The starting design is an antibody Fv that sits over a protruding loop of its target, a lipocalin/cytosolic fatty-acid binding domain-containing protein from Clupeocephala fish. All structures and binding effects here are computed from a prediction of the interface, not measured.

The target: MLLAVAVLCSVVLWTHSFNSTDIQPQADFDLEKFTGEWYRVGFAYDDPVVIKYKSKMLISRGHLIANENGGANLTMWTMNSQKTCDISSYVYEKTEVPGAFTYFSQRHKIEKDITVVESNYTDYGVVLKYKNMNKEYSQLALYGRKPELRPEVVEHFRSFALSIGFSEEAIITPAIVDPCPLPEPSNMTELLD

The starting design: VH: QVQLQQSGPRLVRPSQTLSLTCAISGDSITSSEAAWSWIRQSPSRGLEWLGRTLYRGRWYNDYAVSVKSRITVNPDTSRNQFTLQLNSVTPEDTALYYCARIKDFIFVDSTYFDYWGQGTLVTVSS VL: QSALTQPASVSGSPGQSITISCTGTSSDVGKYSKFSWYQQHPDKAPKVLLYETFFRASGVSSRFSGSKSGNTASLTISGLQAEDQADYHCSSEDPNGITVFGGGTKLTVL

Modelled complex:
Amino acid sequence: MLLAVAVLCSVVLWTHSFNSTDIQPQADFDLEKFTGEWYRVGFAYDDPVVIKYKSKMLISRGHLIANENGGANLTMWTMNSQKTCDISSYVYEKTEVPGAFTYFSQRHKIEKDITVVESNYTDYGVVLKYKNMNKEYSQLALYGRKPELRPEVVEHFRSFALSIGFSEEAIITPAIVDPCPLPEPSNMTELLD
Amino acid sequence: QVQLQQSGPRLVRPSQTLSLTCAISGDSITSSEAAWSWIRQSPSRGLEWLGRTLYRGRWYNDYAVSVKSRITVNPDTSRNQFTLQLNSVTPEDTALYYCARIKDFIFVDSTYFDYWGQGTLVTVSS
Amino acid sequence: QSALTQPASVSGSPGQSITISCTGTSSDVGKYSKFSWYQQHPDKAPKVLLYETFFRASGVSSRFSGSKSGNTASLTISGLQAEDQADYHCSSEDPNGITVFGGGTKLTVL
């Protein structure tokens, strides 16, 4: 009953106009199943600078580990236009709701809410990121277990991004190139601890 | 056009407090795209970042470990300026001090110093 | 001691290309991955040349270019001119926004 109500509420919210604070995490979210390798194969980001650099964006690779505090450690490798890899690390702190996390950027002094909206764990995931303070610079990301996803998944993502208020020009599908190599599994463990 | 104008004393005695002011024109100290920093330069240490202040719904400060126990950077929104206060100075604090605007480029997870003050040479001597 | 290492000096003749290196000294992968470069003439404040390792700031000549290999960033000046004689500083920041500068490189145009 409660799970069925949560699923139905999610469907209802999905078919109506709503802001980012109304979007709920996937029901029964399982962090352990969500761990591992992901590629960011699409995203929507409402920022004029992002739109300006749209054609230079390349696919990102990430590795997600569940940490001992019930949150998640994410390492991202992003290929720049000179074909070298930049590395970023994020610690997502758990909340009372499975699939909902928080992140504070020390560099920019911005708190973000991280919501895993939808994932089948084996193919794709849709993650929503909001600035808690003023709802600016929200990002919707499409992750794939592989660098390419089926076109119908990409179109589903695009339609969802439009339905929650992103403009067509803000929806970006980075060029698919050889992604940044991941370190060996032992090196990965040492990096992420 | 953004301009940073520095002012403050150029001679400070050991153990006293060094205090400098940076006045901002052409931008707001509360800009969500900027942060405001102090940097010093000496022959022995080159350029050395000291700290910053920035507004993101409230005020934040970050300080270099080397001066963290002695430094304060204070914004003044009414005058659109910010100050450096460095306590308990020694002759090793003798340097050319700059204020600078940090351009906060959130998209690429990077910042850089796009506008600098004219510099103030501060001598710490008896 | 700086977390970023630059050569103390470099020299070149007019018309040549020269390269100035900036190497992160930490084995911490990803700590210093994005770089900016500043030009400083005598008695002047630094002026930004490059940000994000290879993007030129507004008004900066295309003779200035940036690149990166591993944890070493490079500034290349092509078509060297007398007015390029200056000090050059690299900078990077950690994920917390703590900024570090290299020790600086004096470029002499012969």

Numbering runs sequentially along each chain. Binder residues are marked VH or VL, and unmarked residues belong to the target. CDR-H2, CDR-H3 and CDR-L3 surround the stretch from Gln106 to Ile110, which includes the positively charged Arg107 and Lys109. VH Phe107 reaches toward Val49, Val50 and Met57, while CDR-L1 and CDR-L2 lie along Asn80 to Ile87.

What happens when VH Arg56 to Tyr is paired with VH Phe107 to Trp? The arginine hydrogen-bonds to the His108 backbone and leans on Lys109, and the phenylalanine occupies a hydrophobic patch. Predicted affinity decreases sharply, and the mutant cannot be placed reliably. Either the missing guanidinium group or the larger ring could be responsible.

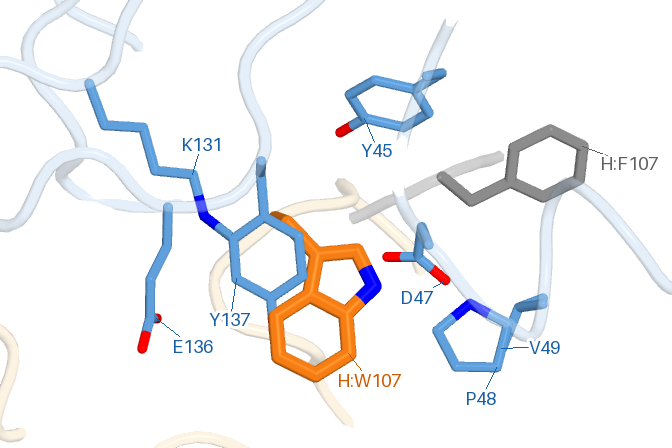
VH Phe107 (gray) to Trp (orange), overlaid on the earlier pose, with target residues including Tyr45, Val49 and Tyr137 in blue. Throughout, dashed lines are the polar contacts of just the one model drawn; the text counts only contacts that most of the models share.

How about VL Glu93 to Gln with VL Pro95 to Thr? Both original residues hold Arg107, the glutamate by a salt bridge and the proline through its backbone. Computed binding goes far down, leaving no trustworthy pose. Neutralizing the acid and loosening CDR-L3 are both plausible costs.

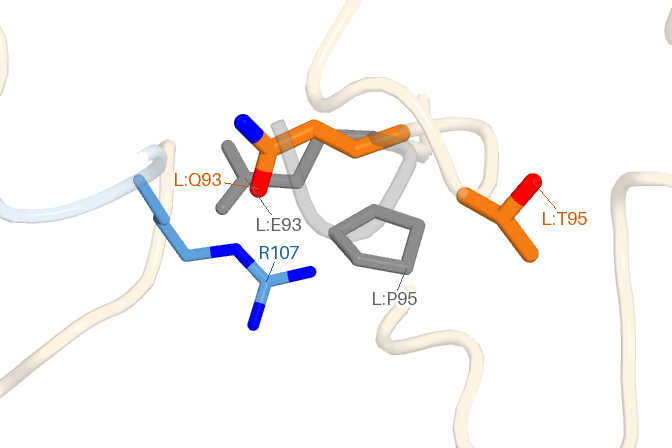
VL Glu93 to Gln and VL Pro95 to Thr beside Arg107, overlaid on the earlier pose.

Does lengthening VL Asn96 to Gln matter? The asparagine rests against Gln106. Predicted affinity is essentially unchanged. Glutamine keeps the same contact, suggesting that this spot accepts an amide of either length.

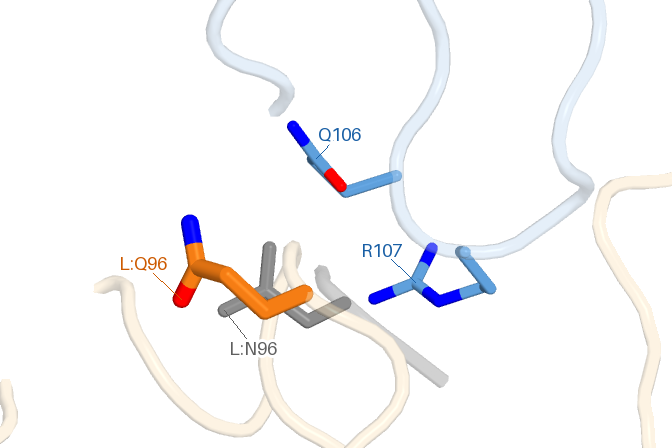
VL Asn96 to Gln beside Gln106 and Arg107.

What do VH Asp104 to Glu and VL Phe55 to Leu do together? The aspartate hydrogen-bonds to His108, while the phenylalanine, in CDR-L2, has no consistent partner. Computed binding holds about level. The longer acid preserves the hydrogen bond, and the leucine meets Tyr53 with no evident net benefit.

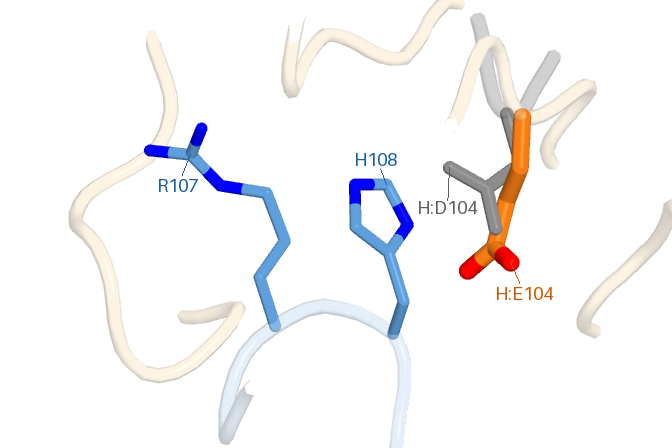
VH Asp104 to Glu near Arg107 and His108.

What if VL Ser33 to Arg and VL Gly97 to Asp add two charges? The serine only grazes Asp86 and Ile87, as the glycine does Arg107. The mutant is comparable by the score. The arginine lies against Asp86 and bonds to the Ile87 backbone, and the aspartate forms a salt bridge with Arg107. However, VL Asp94 and VL Pro95 lose their backbone bonds to Arg107, which may cancel the gains.

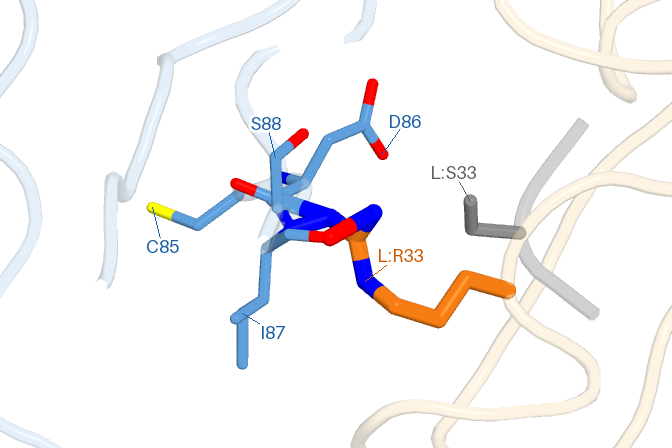
VL Ser33 to Arg alongside Cys85, Asp86, Ile87 and Ser88.

How does VL Pro95 to Ser fare alone? The proline shares a backbone hydrogen bond with Arg107. This mutation is expected to reduce affinity, and the pose becomes uncertain. Serine also has a backbone carbonyl to offer, so the likelier loss is the proline ring's restraint on loop shape.

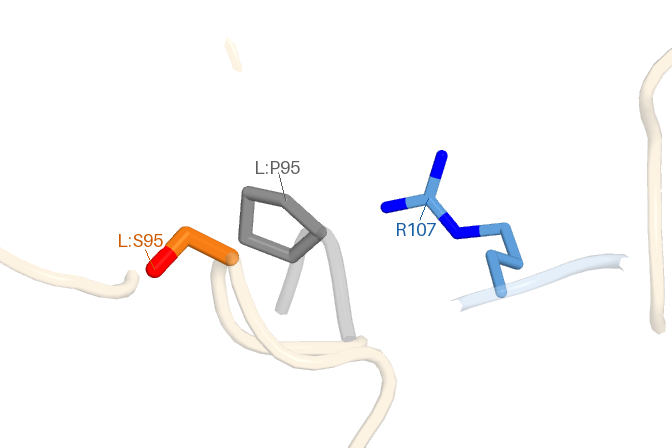
VL Pro95 to Ser next to Arg107, overlaid on the earlier pose.

And VL Ser33 to Gln? The short serine in CDR-L1 scarcely reaches Asp86 and Ile87. Predicted affinity increases, and this mutant replaces the start as the running best. Glutamine lies against both residues and hydrogen-bonds to the Ile87 backbone, so a longer polar side chain seems to bridge the gap to this strand. Arginine made similar contacts, and its companion mutation may have masked a benefit.

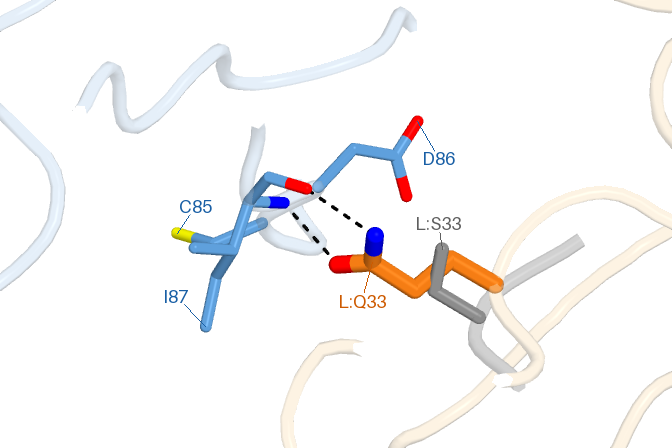
VL Ser33 to Gln alongside Cys85, Asp86 and Ile87.

With VL Gln33 carried forward, what comes of VH Arg56 to Gly plus VH Phe107 to Ser? The arginine still holds His108 and Lys109, and the phenylalanine now sits among Tyr45, Asp47 and Tyr137. The mutant is far inferior by the score and has no dependable placement. Removing two large side chains probably strips away too much contact surface, though their shares cannot be separated.

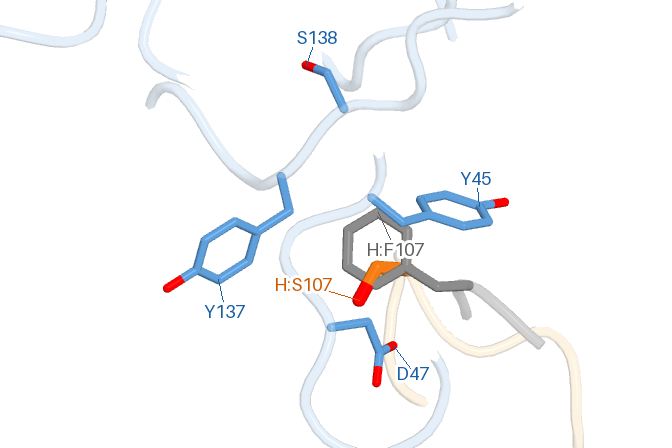
VH Phe107 to Ser near Tyr45, Asp47 and Tyr137, overlaid on the earlier pose.

What does the charge reversal VH Arg52 to Glu do? This CDR-H2 arginine bonds to the backbones of Gln106 and Arg107 but lies close to the likewise positive Lys109. Computed binding goes down steeply, and no clear pose emerges. Glutamate cannot donate those hydrogen bonds, which may matter in this design, but without a pose the cause stays uncertain.

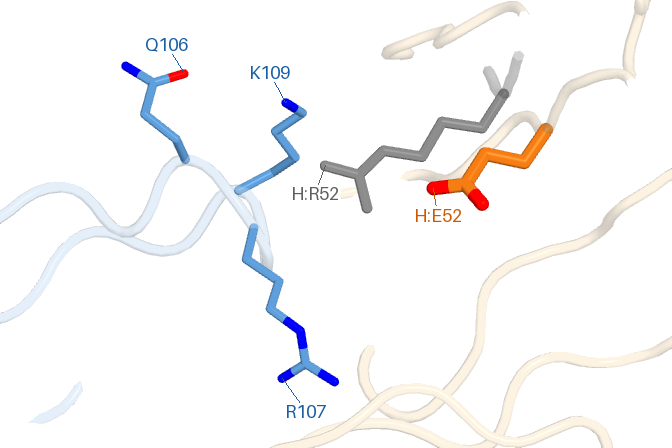
VH Arg52 to Glu with Gln106, Arg107 and Lys109.

What if VH Arg56 to Tyr comes with VH Asp109 to Ser? The arginine grips the His108 backbone, while the aspartate pairs with Arg107 and hydrogen-bonds to His108. A large decrease in predicted affinity follows, with the binder's position unresolved. Both mutations remove charged groups aimed at the same loop, and either could explain the drop.

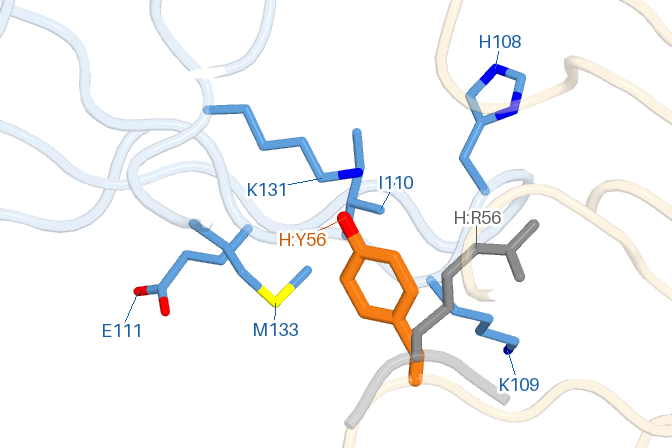
VH Arg56 to Tyr near His108, Lys109 and Ile110, overlaid on the earlier pose.

How do VH Leu54 to Tyr and VL Val29 to Ser play out? The leucine touches Lys109, and the valine touches Leu191. The pair is expected to reduce affinity greatly, and it yields no reliable complex. Tyrosine might crowd Lys109, or serine might give up a useful hydrophobic contact.

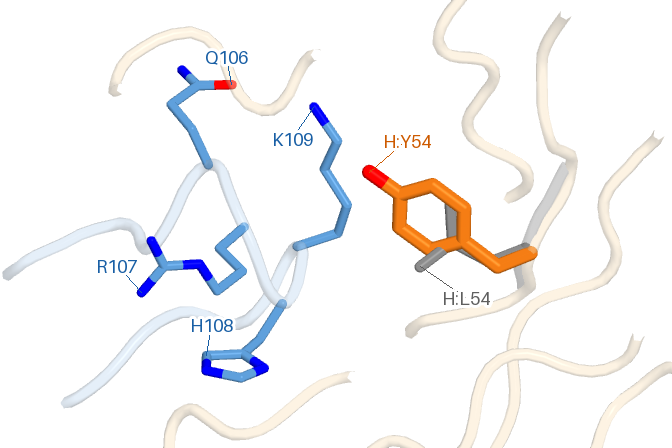
VH Leu54 to Tyr beside Gln106 through Lys109, overlaid on the earlier pose.

What about VH Phe105 to Leu with VL Gly30 to Arg? The phenylalanine just brushes His108, and the glycine Ile87. Computed binding goes up, and both mutations join the running best. The leucine remains at the fringe of His108, whereas the arginine hydrogen-bonds to Ser89 and the Leu191 backbone. VH Phe107 also settles against Phe43 and Val50. The gain could come from the new bonds or from a repacked CDR-H3.

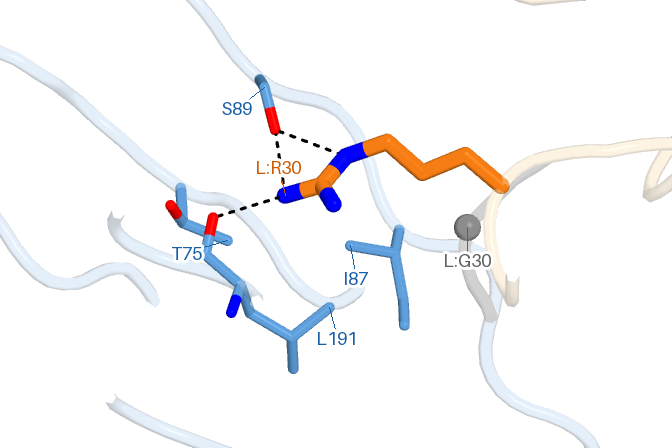
VL Gly30 to Arg among Thr75, Ile87, Ser89 and Leu191.

Does VL Asp94 to Gln make a difference? The aspartate binds Arg107 through its own backbone. This mutant is inferior by the score. Glutamine hardly meets Arg107, and the positive VL Lys34 now lies close to that arginine. The aspartate side chain may help keep CDR-L3 in shape or balance the local charge.

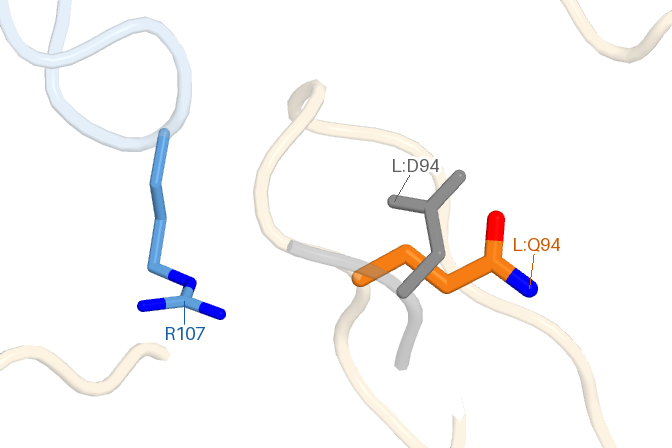
VL Asp94 to Gln next to Arg107.

What follows from VH Asp104 to Leu and VH Val108 to Leu, both in CDR-H3? The aspartate hydrogen-bonds to His108, and the valine makes no lasting contact. Together they are expected to enhance affinity, and the mutant becomes the running best. VH Leu104 rests on His108 without the bond, and VH Leu108 skims Val49 and Met57. Meanwhile, the VH Leu105 backbone bonds to His108, and VH Arg56 adds a bond to the Lys109 backbone and a contact with Ile110. A closer fit around the target loop seems likely, though neither mutation can take sole credit.

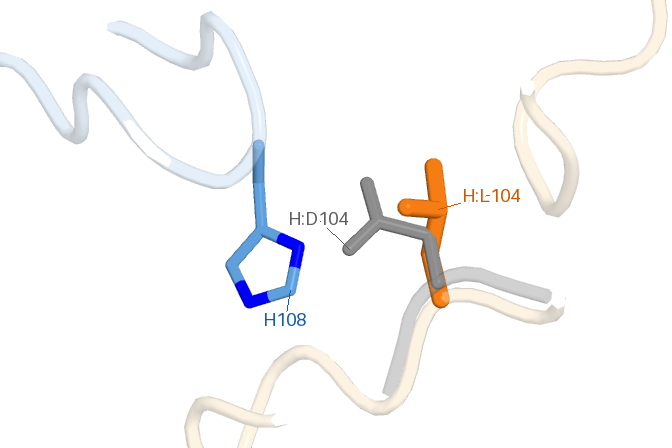
VH Asp104 to Leu beside His108.

What is the effect of VH Arg56 to Asp by itself? The arginine now bonds to the backbones of both His108 and Lys109. Predicted affinity decreases markedly. Aspartate still touches Lys109 and Ile110 but makes neither bond, and the binder shifts, losing further bonds to Gln106 and His108. The arginine appears to anchor the loop, consistent with the double mutants that replaced it.

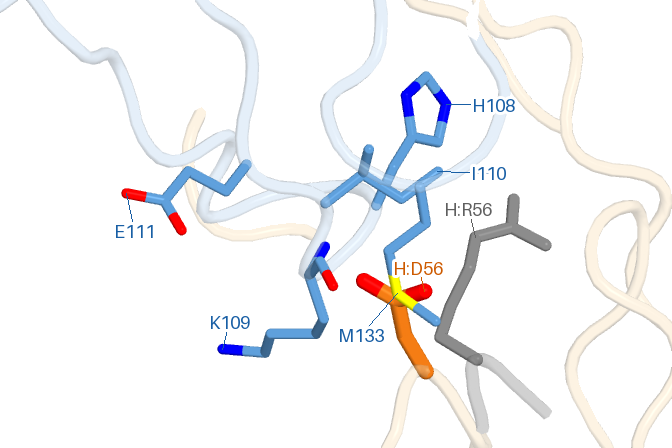
VH Arg56 to Asp near His108, Lys109, Ile110 and Met133.

Where does VH Arg52 to Asp with VL Phe54 to Leu land? The arginine bonds to the Gln106 and Arg107 backbones, and the phenylalanine covers Asn80 and Gln82. It roughly ties with the running best by the score and is not kept. The aspartate has no regular partner, the leucine retains only Asn80, and VH Ser32 gains a bond to Glu136. The arginine's bonds thus look dispensable here. The contacts do not explain why glutamate fared so differently in an earlier design.

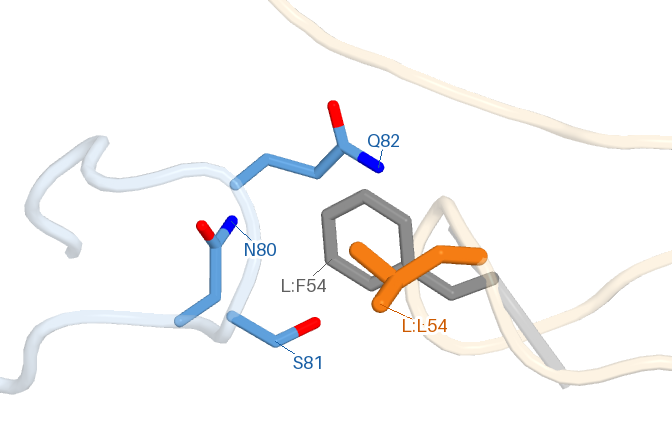
VL Phe54 to Leu beside Asn80, Ser81 and Gln82.

What if VH Ala35 to Ser accompanies the reversal VL Arg30 to Gly? The alanine, in CDR-H1, has no stable target contact, while the arginine engages Ile87, Ser89 and Leu191. Computed binding barely moves, so the running best stands. The serine finds no partner, and the glycine only grazes Ile87. The arginine's bonds may therefore add little, hinting that VH Leu105 contributed to their joint gain, though no mutant isolates it.

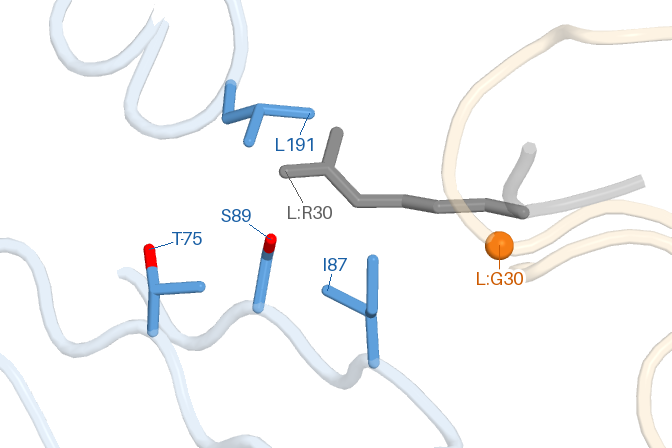
VL Arg30 to Gly among Thr75, Ile87, Ser89 and Leu191.

The best design overall carries VH Asp104 to Leu, VH Phe105 to Leu, VH Val108 to Leu, VL Gly30 to Arg and VL Ser33 to Gln. It is far superior to the start by the score, and its interface is predicted with confidence.

Its sequence: VH: QVQLQQSGPRLVRPSQTLSLTCAISGDSITSSEAAWSWIRQSPSRGLEWLGRTLYRGRWYNDYAVSVKSRITVNPDTSRNQFTLQLNSVTPEDTALYYCARIKLLIFLDSTYFDYWGQGTLVTVSS VL: QSALTQPASVSGSPGQSITISCTGTSSDVRKYQKFSWYQQHPDKAPKVLLYETFFRASGVSSRFSGSKSGNTASLTISGLQAEDQADYHCSSEDPNGITVFGGGTKLTVL

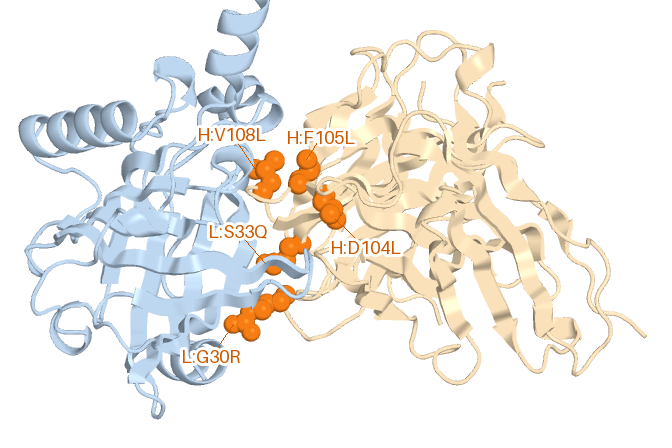
The whole final complex, with the target pale blue, the binder pale orange and side chains that differ from the start as orange spheres.

The predictions favor a binder that encloses the target's Gln106 to Ile110 stretch. Acids meet its positive charges: VL Glu93 and VH Asp109 at Arg107, and VH Asp62 at Lys109. The first two were changed only in double mutants and the third never, so their individual importance is inferred. Single mutations support a long hydrogen-bond donor, arginine, at VH 56, and aspartate and proline at VL 94 and 95, which probably present the CDR-L3 backbone to Arg107.

Around that core, the predictions favor glutamine at VL 33 to reach the Ile87 backbone, and a hydrophobic CDR-H3, with leucines at VH 104, 105 and 108 taken as a set and VH Phe107 against Phe43, Tyr45 and Val50. VL 30, 54, 55 and 96 appear more tolerant. They weigh against replacing VH Arg56, neutralizing the acids around Arg107 or disturbing VL Asp94 and VL Pro95. Resizing VH Phe107, enlarging VH Leu54 and making VL Val29 polar are suspect on paired evidence only, and an acid at VH 52 is a risk with no predicted reward, even with Lys109 nearby.